# Designing a minibinder against a fungal BolA-like protein

Our target is a BolA-like protein from fungi.

Target sequence: MRLLSRRAVLLRAAPRPSLPRPSSALQPPEHLNSAEADIFATLSSGLTPTALEVQDISGGCGSMYALSVTSEKFRGLSTVKRHRLVNEVLKGRVEKWHGLQVRCYLPEGK

Starting binder sequence: QSKLYKKYKPFFNGLEKPHKKISLSLEKGKDIVRIIVDTDEMSPIFNIPKGEAEEFIKVLFSFLSPENRKKLLKNVKKVLKEIKQ

Predicted starting complex, target first:
Amino acid sequence: MRLLSRRAVLLRAAPRPSLPRPSSALQPPEHLNSAEADIFATLSSGLTPTALEVQDISGGCGSMYALSVTSEKFRGLSTVKRHRLVNEVLKGRVEKWHGLQVRCYLPEGK
Amino acid sequence: QSKLYKKYKPFFNGLEKPHKKISLSLEKGKDIVRIIVDTDEMSPIFNIPKGEAEEFIKVLFSFLSPENRKKLLKNVKKVLKEIKQ
């Protein structure tokens, strides 16, 4: 009766970190509310990101968001200019919020 | 702790540690002050009612690392004077 090794064998219950990239267009996560989905669509259209996360951090009130954007369009831009590019894409929306936090990356994680 | 700190606490994460580059800028609107903090990692933006802007800047400044405070001292003094005008 040798069952101990089964607990340690596999149980790769969380392989979620290594994401597949089967298509050129990102699919919005199913858990996004309508406001988050709108922001996701706007950023997808304006920045053609390879990775995008949108999170309402105001407890669902729609007044504060945290964004992580990975896009080739950031290549050659300083950090400040990357943030400005995101703000320009969101112009007309970000002015209505209490706040926004943005992180911008290149596809190779830079 | 002020009510402003509790309201904006999620955005203060990451500003406590030293940053290689940090700057602060201000845009005054009719009833709102837009405060932009640019760092080498992230750029939080705050839309603060004019009547709360001075308290907010002081709360933000007190939350910064000593190194970040030193880098922003001139900016904060200038911004506080502009808010009081």

Every structure here is a computer model, and every verdict on binding is a prediction drawn from it, not a measurement.

## The first helix and the loop before strand 3

We begin with K7L, in the binder's first helix, and predicted affinity holds steady. Lys7 rests against the target's Met64 and His98, and leucine reaches the same pair. Perhaps the hydrocarbon part of lysine is all this contact needs. The starting design remains our baseline, the best so far and the one each mutant is built from and compared with.

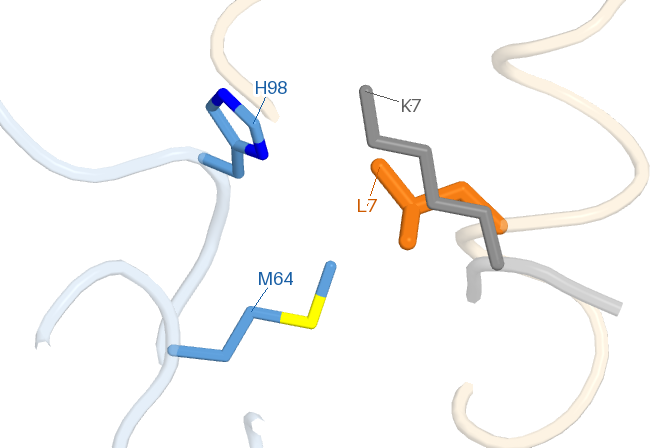
K7L beside the target's Met64 and His98, with the old side chain gray, the new one orange and target residues blue. Dashes in these pictures mark polar contacts in a single prediction; the text counts only contacts that most of the models share.

Now take E41L, in the binder loop leading into strand 3. This mutant ranks lower. Glu41 only grazes the target's Thr79, His83, Val102 and Arg103. With leucine, the model cannot place the binder reliably, so we have no new contacts to read. A negative charge near Arg103 may help, and we keep the glutamate.

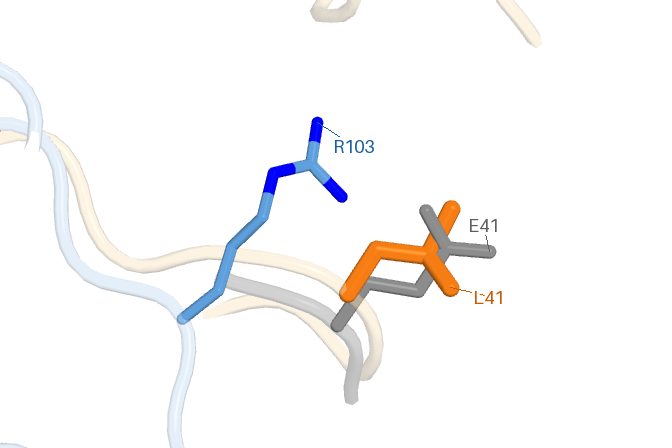
E41L, with the target's Arg103.

## Strand 3 and the target's strand edge

With P44Q, predicted affinity rises sharply. Position 44 lies in the binder's strand 3, which pairs with a target strand through backbone hydrogen bonds. Pro44 hardly reaches the target's Leu100 and Gln101, whereas glutamine lies against Gln101 and hydrogen bonds to it. Remember, too, that proline has a constrained backbone and no amide hydrogen, so removing it may let the strand settle. This is our new baseline.

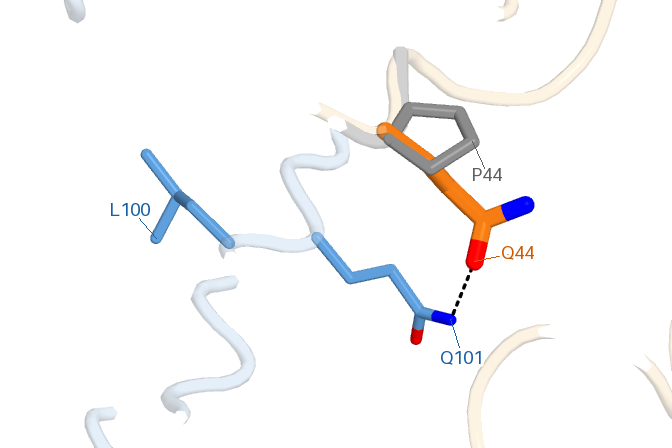
P44Q, with the target's Leu100 and Gln101.

Next comes a pair, Y8M+S43V, which comes out far behind in the prediction. In the first helix, Tyr8 contacts the target's Met64 and His98, but methionine keeps only His98. Val43, like the serine before it, touches the target's His83 and makes a backbone hydrogen bond with Val102. The binder's Gln44 also loses its bond to Gln101. We cannot split the blame between the two changes, and neither is kept.

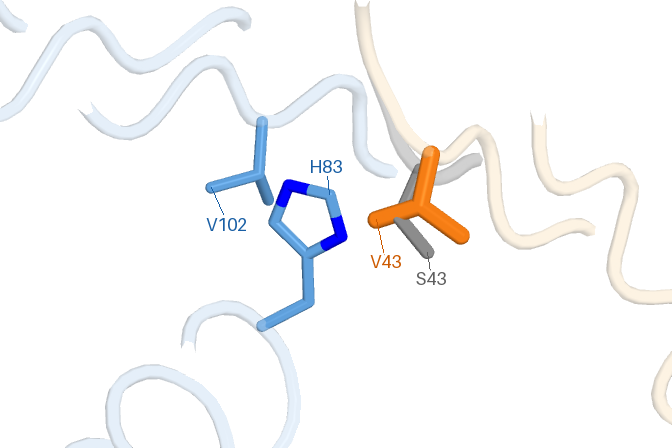
S43V, with the target's His83 and Val102.

What about Q44D? It ranks level with the baseline. Aspartate is shorter and charged, yet it preserves both the contact and the hydrogen bond with the target's Gln101. So the earlier gain does not seem to require glutamine in particular. Gln44 stays.

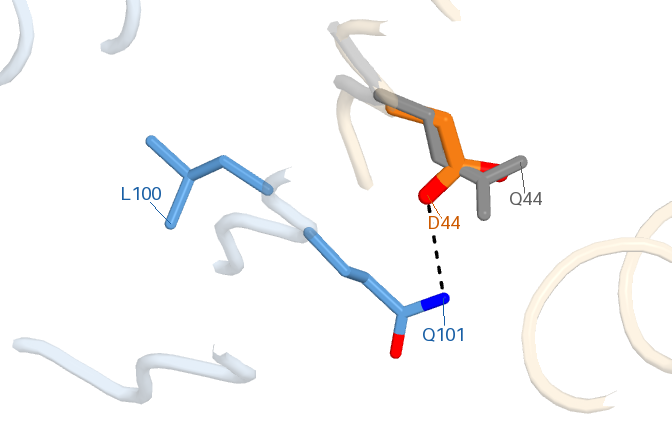
Q44D, with the target's Leu100 and Gln101.

One position back, we try S43H, and predicted affinity rises. Histidine retains serine's contact with the target's His83 and its backbone bond with Val102. It also leans against Val102 and hydrogen bonds to the target's Asn87. The larger side chain plausibly fills space between the target's helix and strand that serine leaves open. We carry His43 forward.

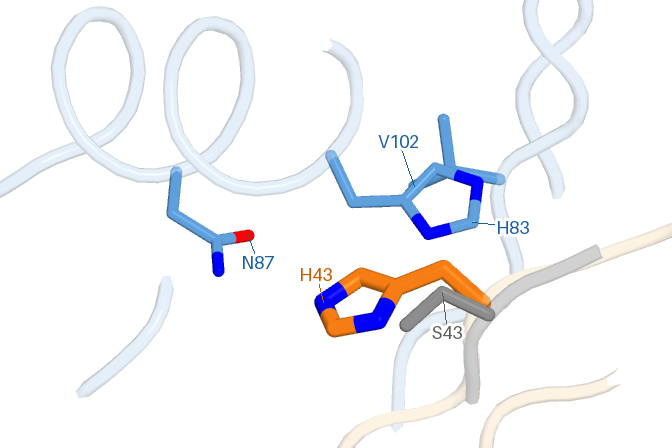
S43H, with the target's His83, Asn87 and Val102.

The mutant N13E+H43M comes out ahead in the prediction. Position 13, in the first helix, has no lasting contact with the target as either residue. Met43 keeps the contacts with the target's His83 and Val102, backbone bond included, but gives up the bond to Asn87. The binder's Gln44 loses its bond to Gln101 as well, so neither of those side-chain bonds looks essential. Flexible, nonpolar methionine may fit the space better, though we cannot separate its effect from that of Glu13. Both changes enter the baseline.

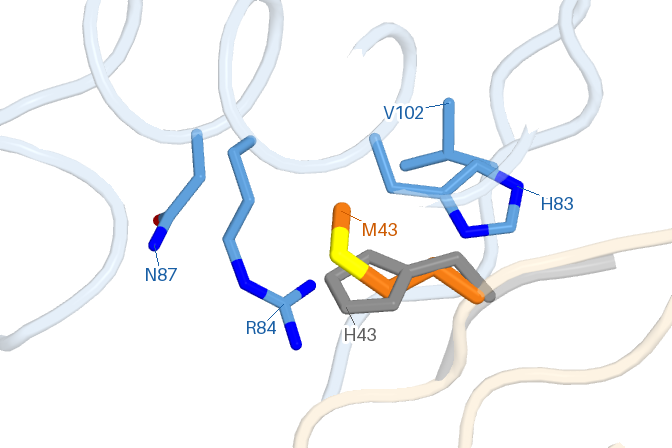
H43M, with the target's His83, Arg84, Asn87 and Val102.

For K3I+I45V, the prediction is essentially unchanged. Binder position 3 stays clear of the target. In strand 3, Ile45 touches the target's Val94 and Leu100, and the smaller valine loses both side-chain contacts while holding the backbone bond with Leu100. Meanwhile, the binder's Tyr8 picks up the target's His98, and Met43 picks up Asn87, which may compensate. We keep neither change.

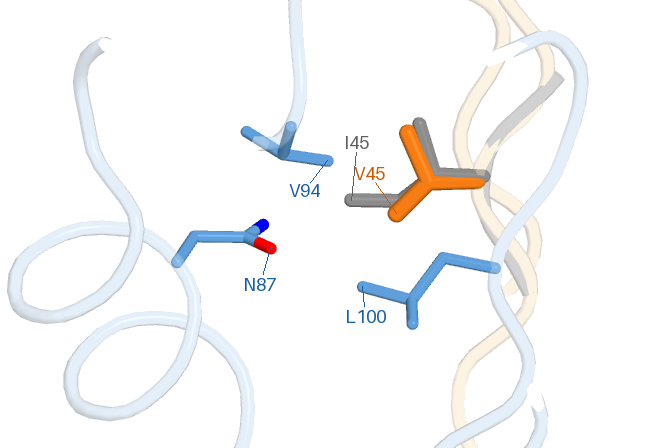
I45V, with the target's Asn87, Val94 and Leu100.

## The first helix and the target's sheet

Consider F11W+Q44Y, for which predicted affinity falls. The binder's Phe11 sits on a broad patch formed by the target's Ile57, Met64, Gly99, Leu100 and Gln101, and tryptophan covers the same residues. Tyr44 presses against Gln101, which Gln44 by now only brushes. The binder's Tyr8 even gains a hydrogen bond to the backbone of the target's His98, and Asn47 gains a contact with that histidine. These contacts do not explain the drop. Two larger rings may crowd the site, and we leave both behind.

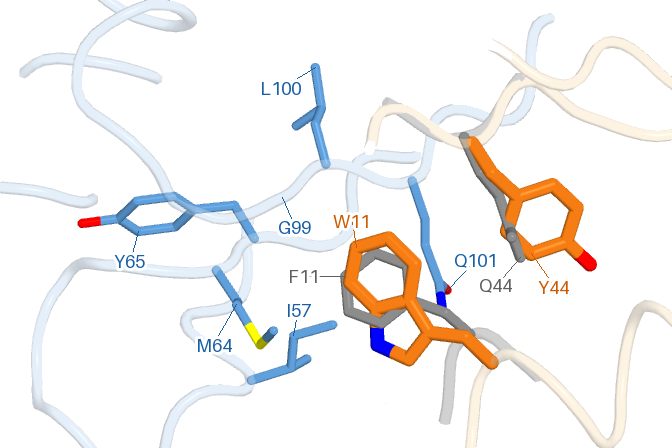
F11W+Q44Y, with the target's Ile57, Met64, Tyr65, Gly99, Leu100 and Gln101.

Then we have K6I, which ranks neither higher nor lower. Neither lysine nor isoleucine at this helix position engages the target, so the added hydrophobic surface has no partner there. The baseline stands.

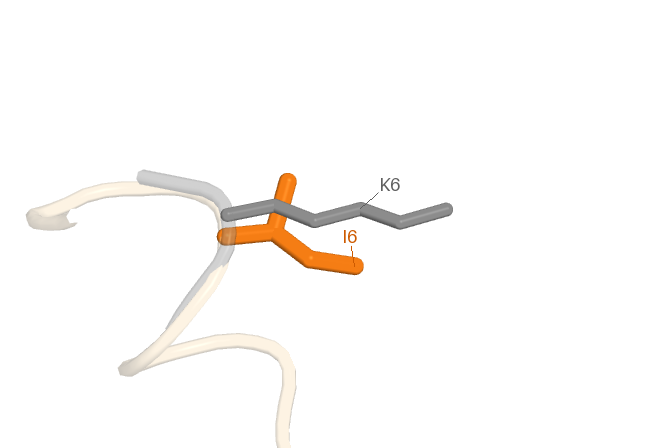
K6I, with no target residue near enough to draw.

With P10R+K30A, predicted affinity stays about where it is. The binder's Pro10 skims the target's Ile57 and Gln101, while arginine makes a firmer contact with Ile57, presumably through its hydrocarbon stem. Position 30, in a binder loop, makes no consistent contact before or after. The pair is not adopted.

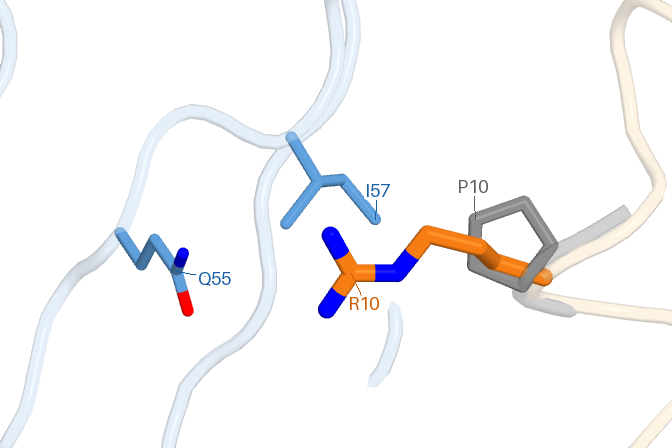
P10R, with the target's Gln55 and Ile57.

Here is K3I alone, and it ties with the baseline in the prediction. Again, neither side chain holds a contact with the target. That suggests I45V was also roughly neutral when the two came together. We retain Lys3.

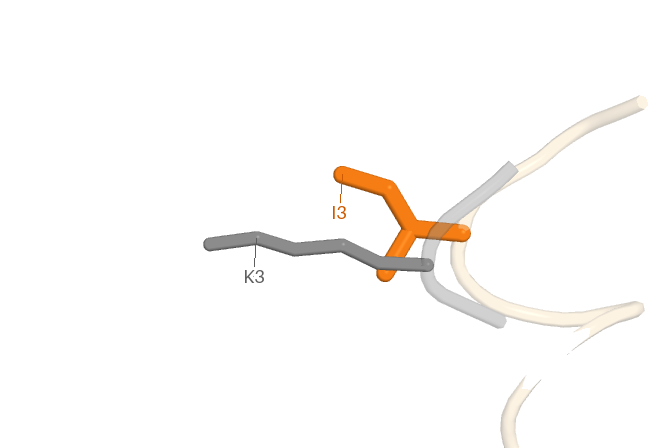
K3I, with no target residue close enough to show.

## Strand 2 and the margins of the interface

Turn to T39I, in the binder's strand 2. Predicted affinity falls steeply. Thr39 has only glancing contacts with the target's Thr79 and His83, and isoleucine has no persistent ones, although the binder's Tyr8 gains a contact with the target's His98. Such small shifts hardly explain so large a loss. Threonine's hydroxyl or smaller size may help shape this part of the binder, but that is a guess. Thr39 stays.

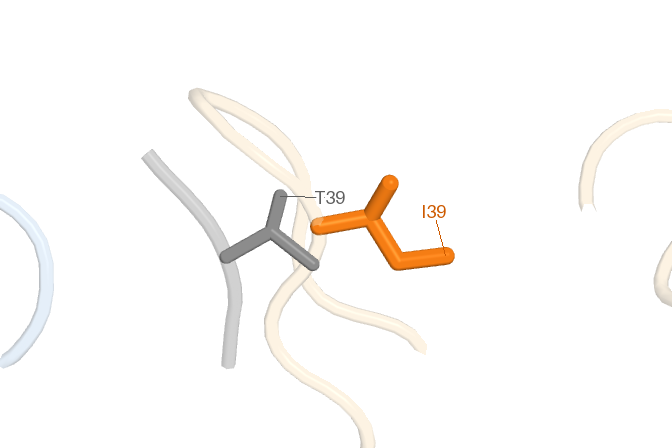
T39I, with no target residue within drawing range.

Back in the first helix, P10R by itself leaves the ranking much the same. Arginine again settles against the target's Ile57, where proline only skims it. That extra contact brings no predicted benefit with or without K30A, so Pro10 remains.

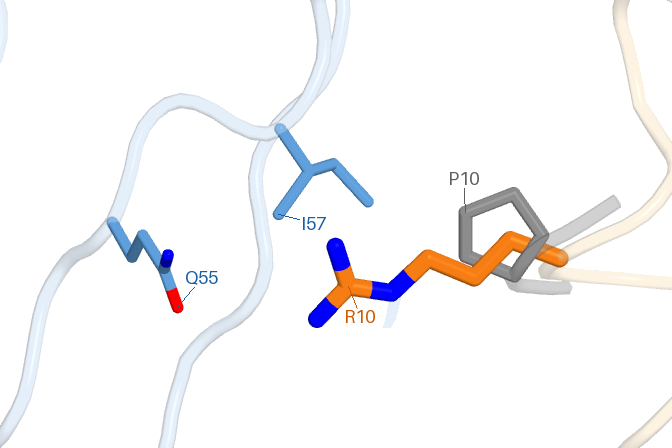
P10R as a single change, with the target's Gln55 and Ile57.

Now F46D, in strand 3, which comes out behind in the prediction. Phe46 only lightly meets the target's His98, and aspartate lightly meets His98 and Gly99. The bigger differences lie elsewhere. The binder's Lys7 loses its contacts with the target's Met64 and His98, including a hydrogen bond to the histidine. The binder's Lys20 arrives at the target's Thr79 and Val80, and its Lys21 comes near the like-charged Arg84. We can infer that the phenyl ring supports the binder's structure or orientation, and we keep it.

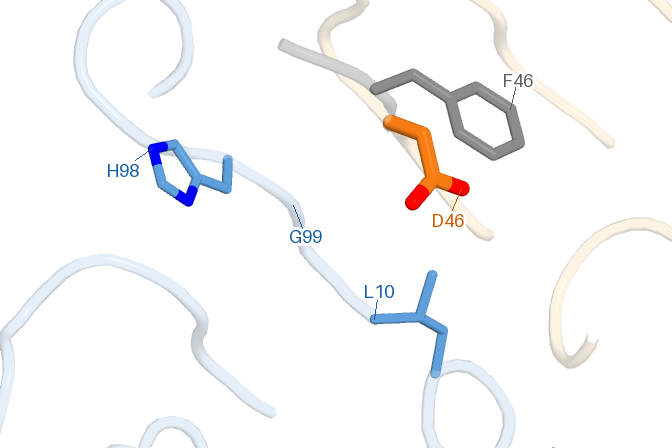
F46D, with the old binder laid onto the new pose and the target's Leu10, His98 and Gly99 drawn.

## Around the target's Arg103

The mutant E41K ranks lower. Glutamate and lysine both make only faint contact with the target's Val102 and Arg103. The binder's Gln44 regains its hydrogen bond to the target's Gln101, but that does not offset the change. Since leucine also ranked lower here, losing the negative charge near Arg103 is a plausible common cause, even without a modelled salt bridge. Glu41 stays.

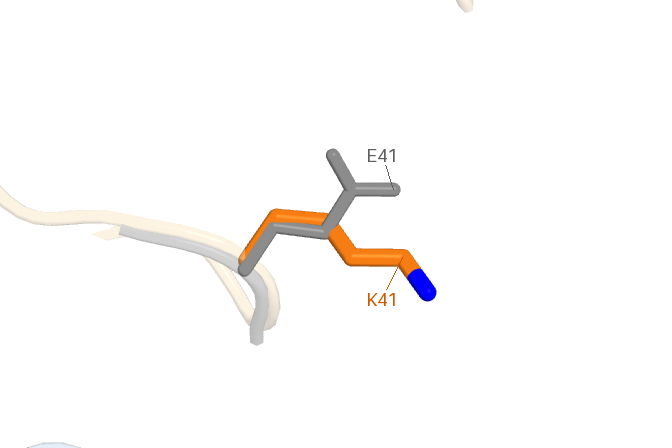
E41K, with no target residue near enough to appear.

With F11D, predicted affinity falls. Aspartate forms a salt bridge with the target's Arg103 but abandons the whole patch that Phe11 covers, from Ile57 and Met64 to Gln101. The binder's Lys7 and Tyr8 both lose the target's Met64, and Lys7 loses its hydrogen bond to His98. In return, Tyr8 touches His98 and the binder's Lys9 gains a backbone hydrogen bond to Gln101. These gains apparently cannot replace a ring seated on a largely nonpolar surface, so Phe11 is retained.

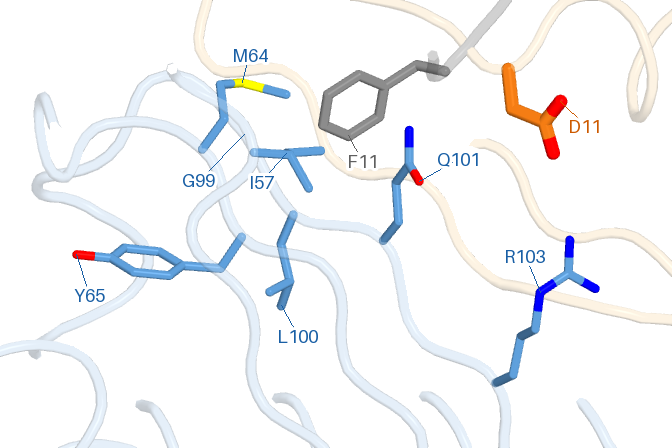
F11D, with the target's Ile57, Met64, Tyr65, Gly99, Leu100, Gln101 and Arg103.

## What this target wants from a binder

Our best design carries N13E+S43M+P44Q. It ranks far higher than the start, and its interface is predicted with confidence.

Final binder sequence: QSKLYKKYKPFFEGLEKPHKKISLSLEKGKDIVRIIVDTDEMMQIFNIPKGEAEEFIKVLFSFLSPENRKKLLKNVKKVLKEIKQ

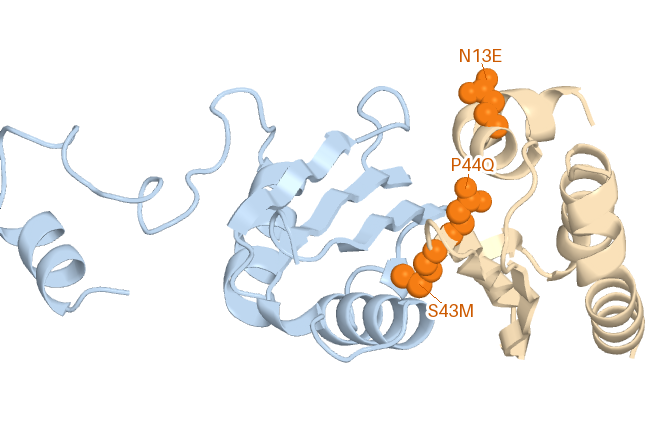
The final complex, with the target pale blue, the binder pale orange and the side chains that differ from the start as orange spheres.

The predictions favor a binder strand running along the target's strand edge. The binder's Met43, Ile45 and Asn47 make backbone bonds with the target's Val102, Leu100 and His98, respectively, and Asn47 also bonds to the backbone of Val94 and Trp97. Position 43 does well with a side chain large enough to touch both His83 and Val102, such as histidine or methionine. Position 44 is better with glutamine or aspartate than with proline, while position 45 appears to accept either isoleucine or valine.

In the binder's first helix, the models favor phenylalanine at 11, with Tyr8 and either lysine or leucine at 7 against the target's Met64. Further contacts, never varied here, include salt bridges from the binder's Arg34 and Asp38 to the target's Glu95 and Arg84, and the binder's Met42 against Gln101 and Arg103.

The predictions also favor keeping the binder's Thr39, Glu41 and Phe46, however slight their direct contacts. They argue against trading either Phe11 or Phe46 for an acid, and against enlarging positions 11 and 44 together. They offer no reward for adding hydrophobic side chains at 3 or 6, which do not engage the target.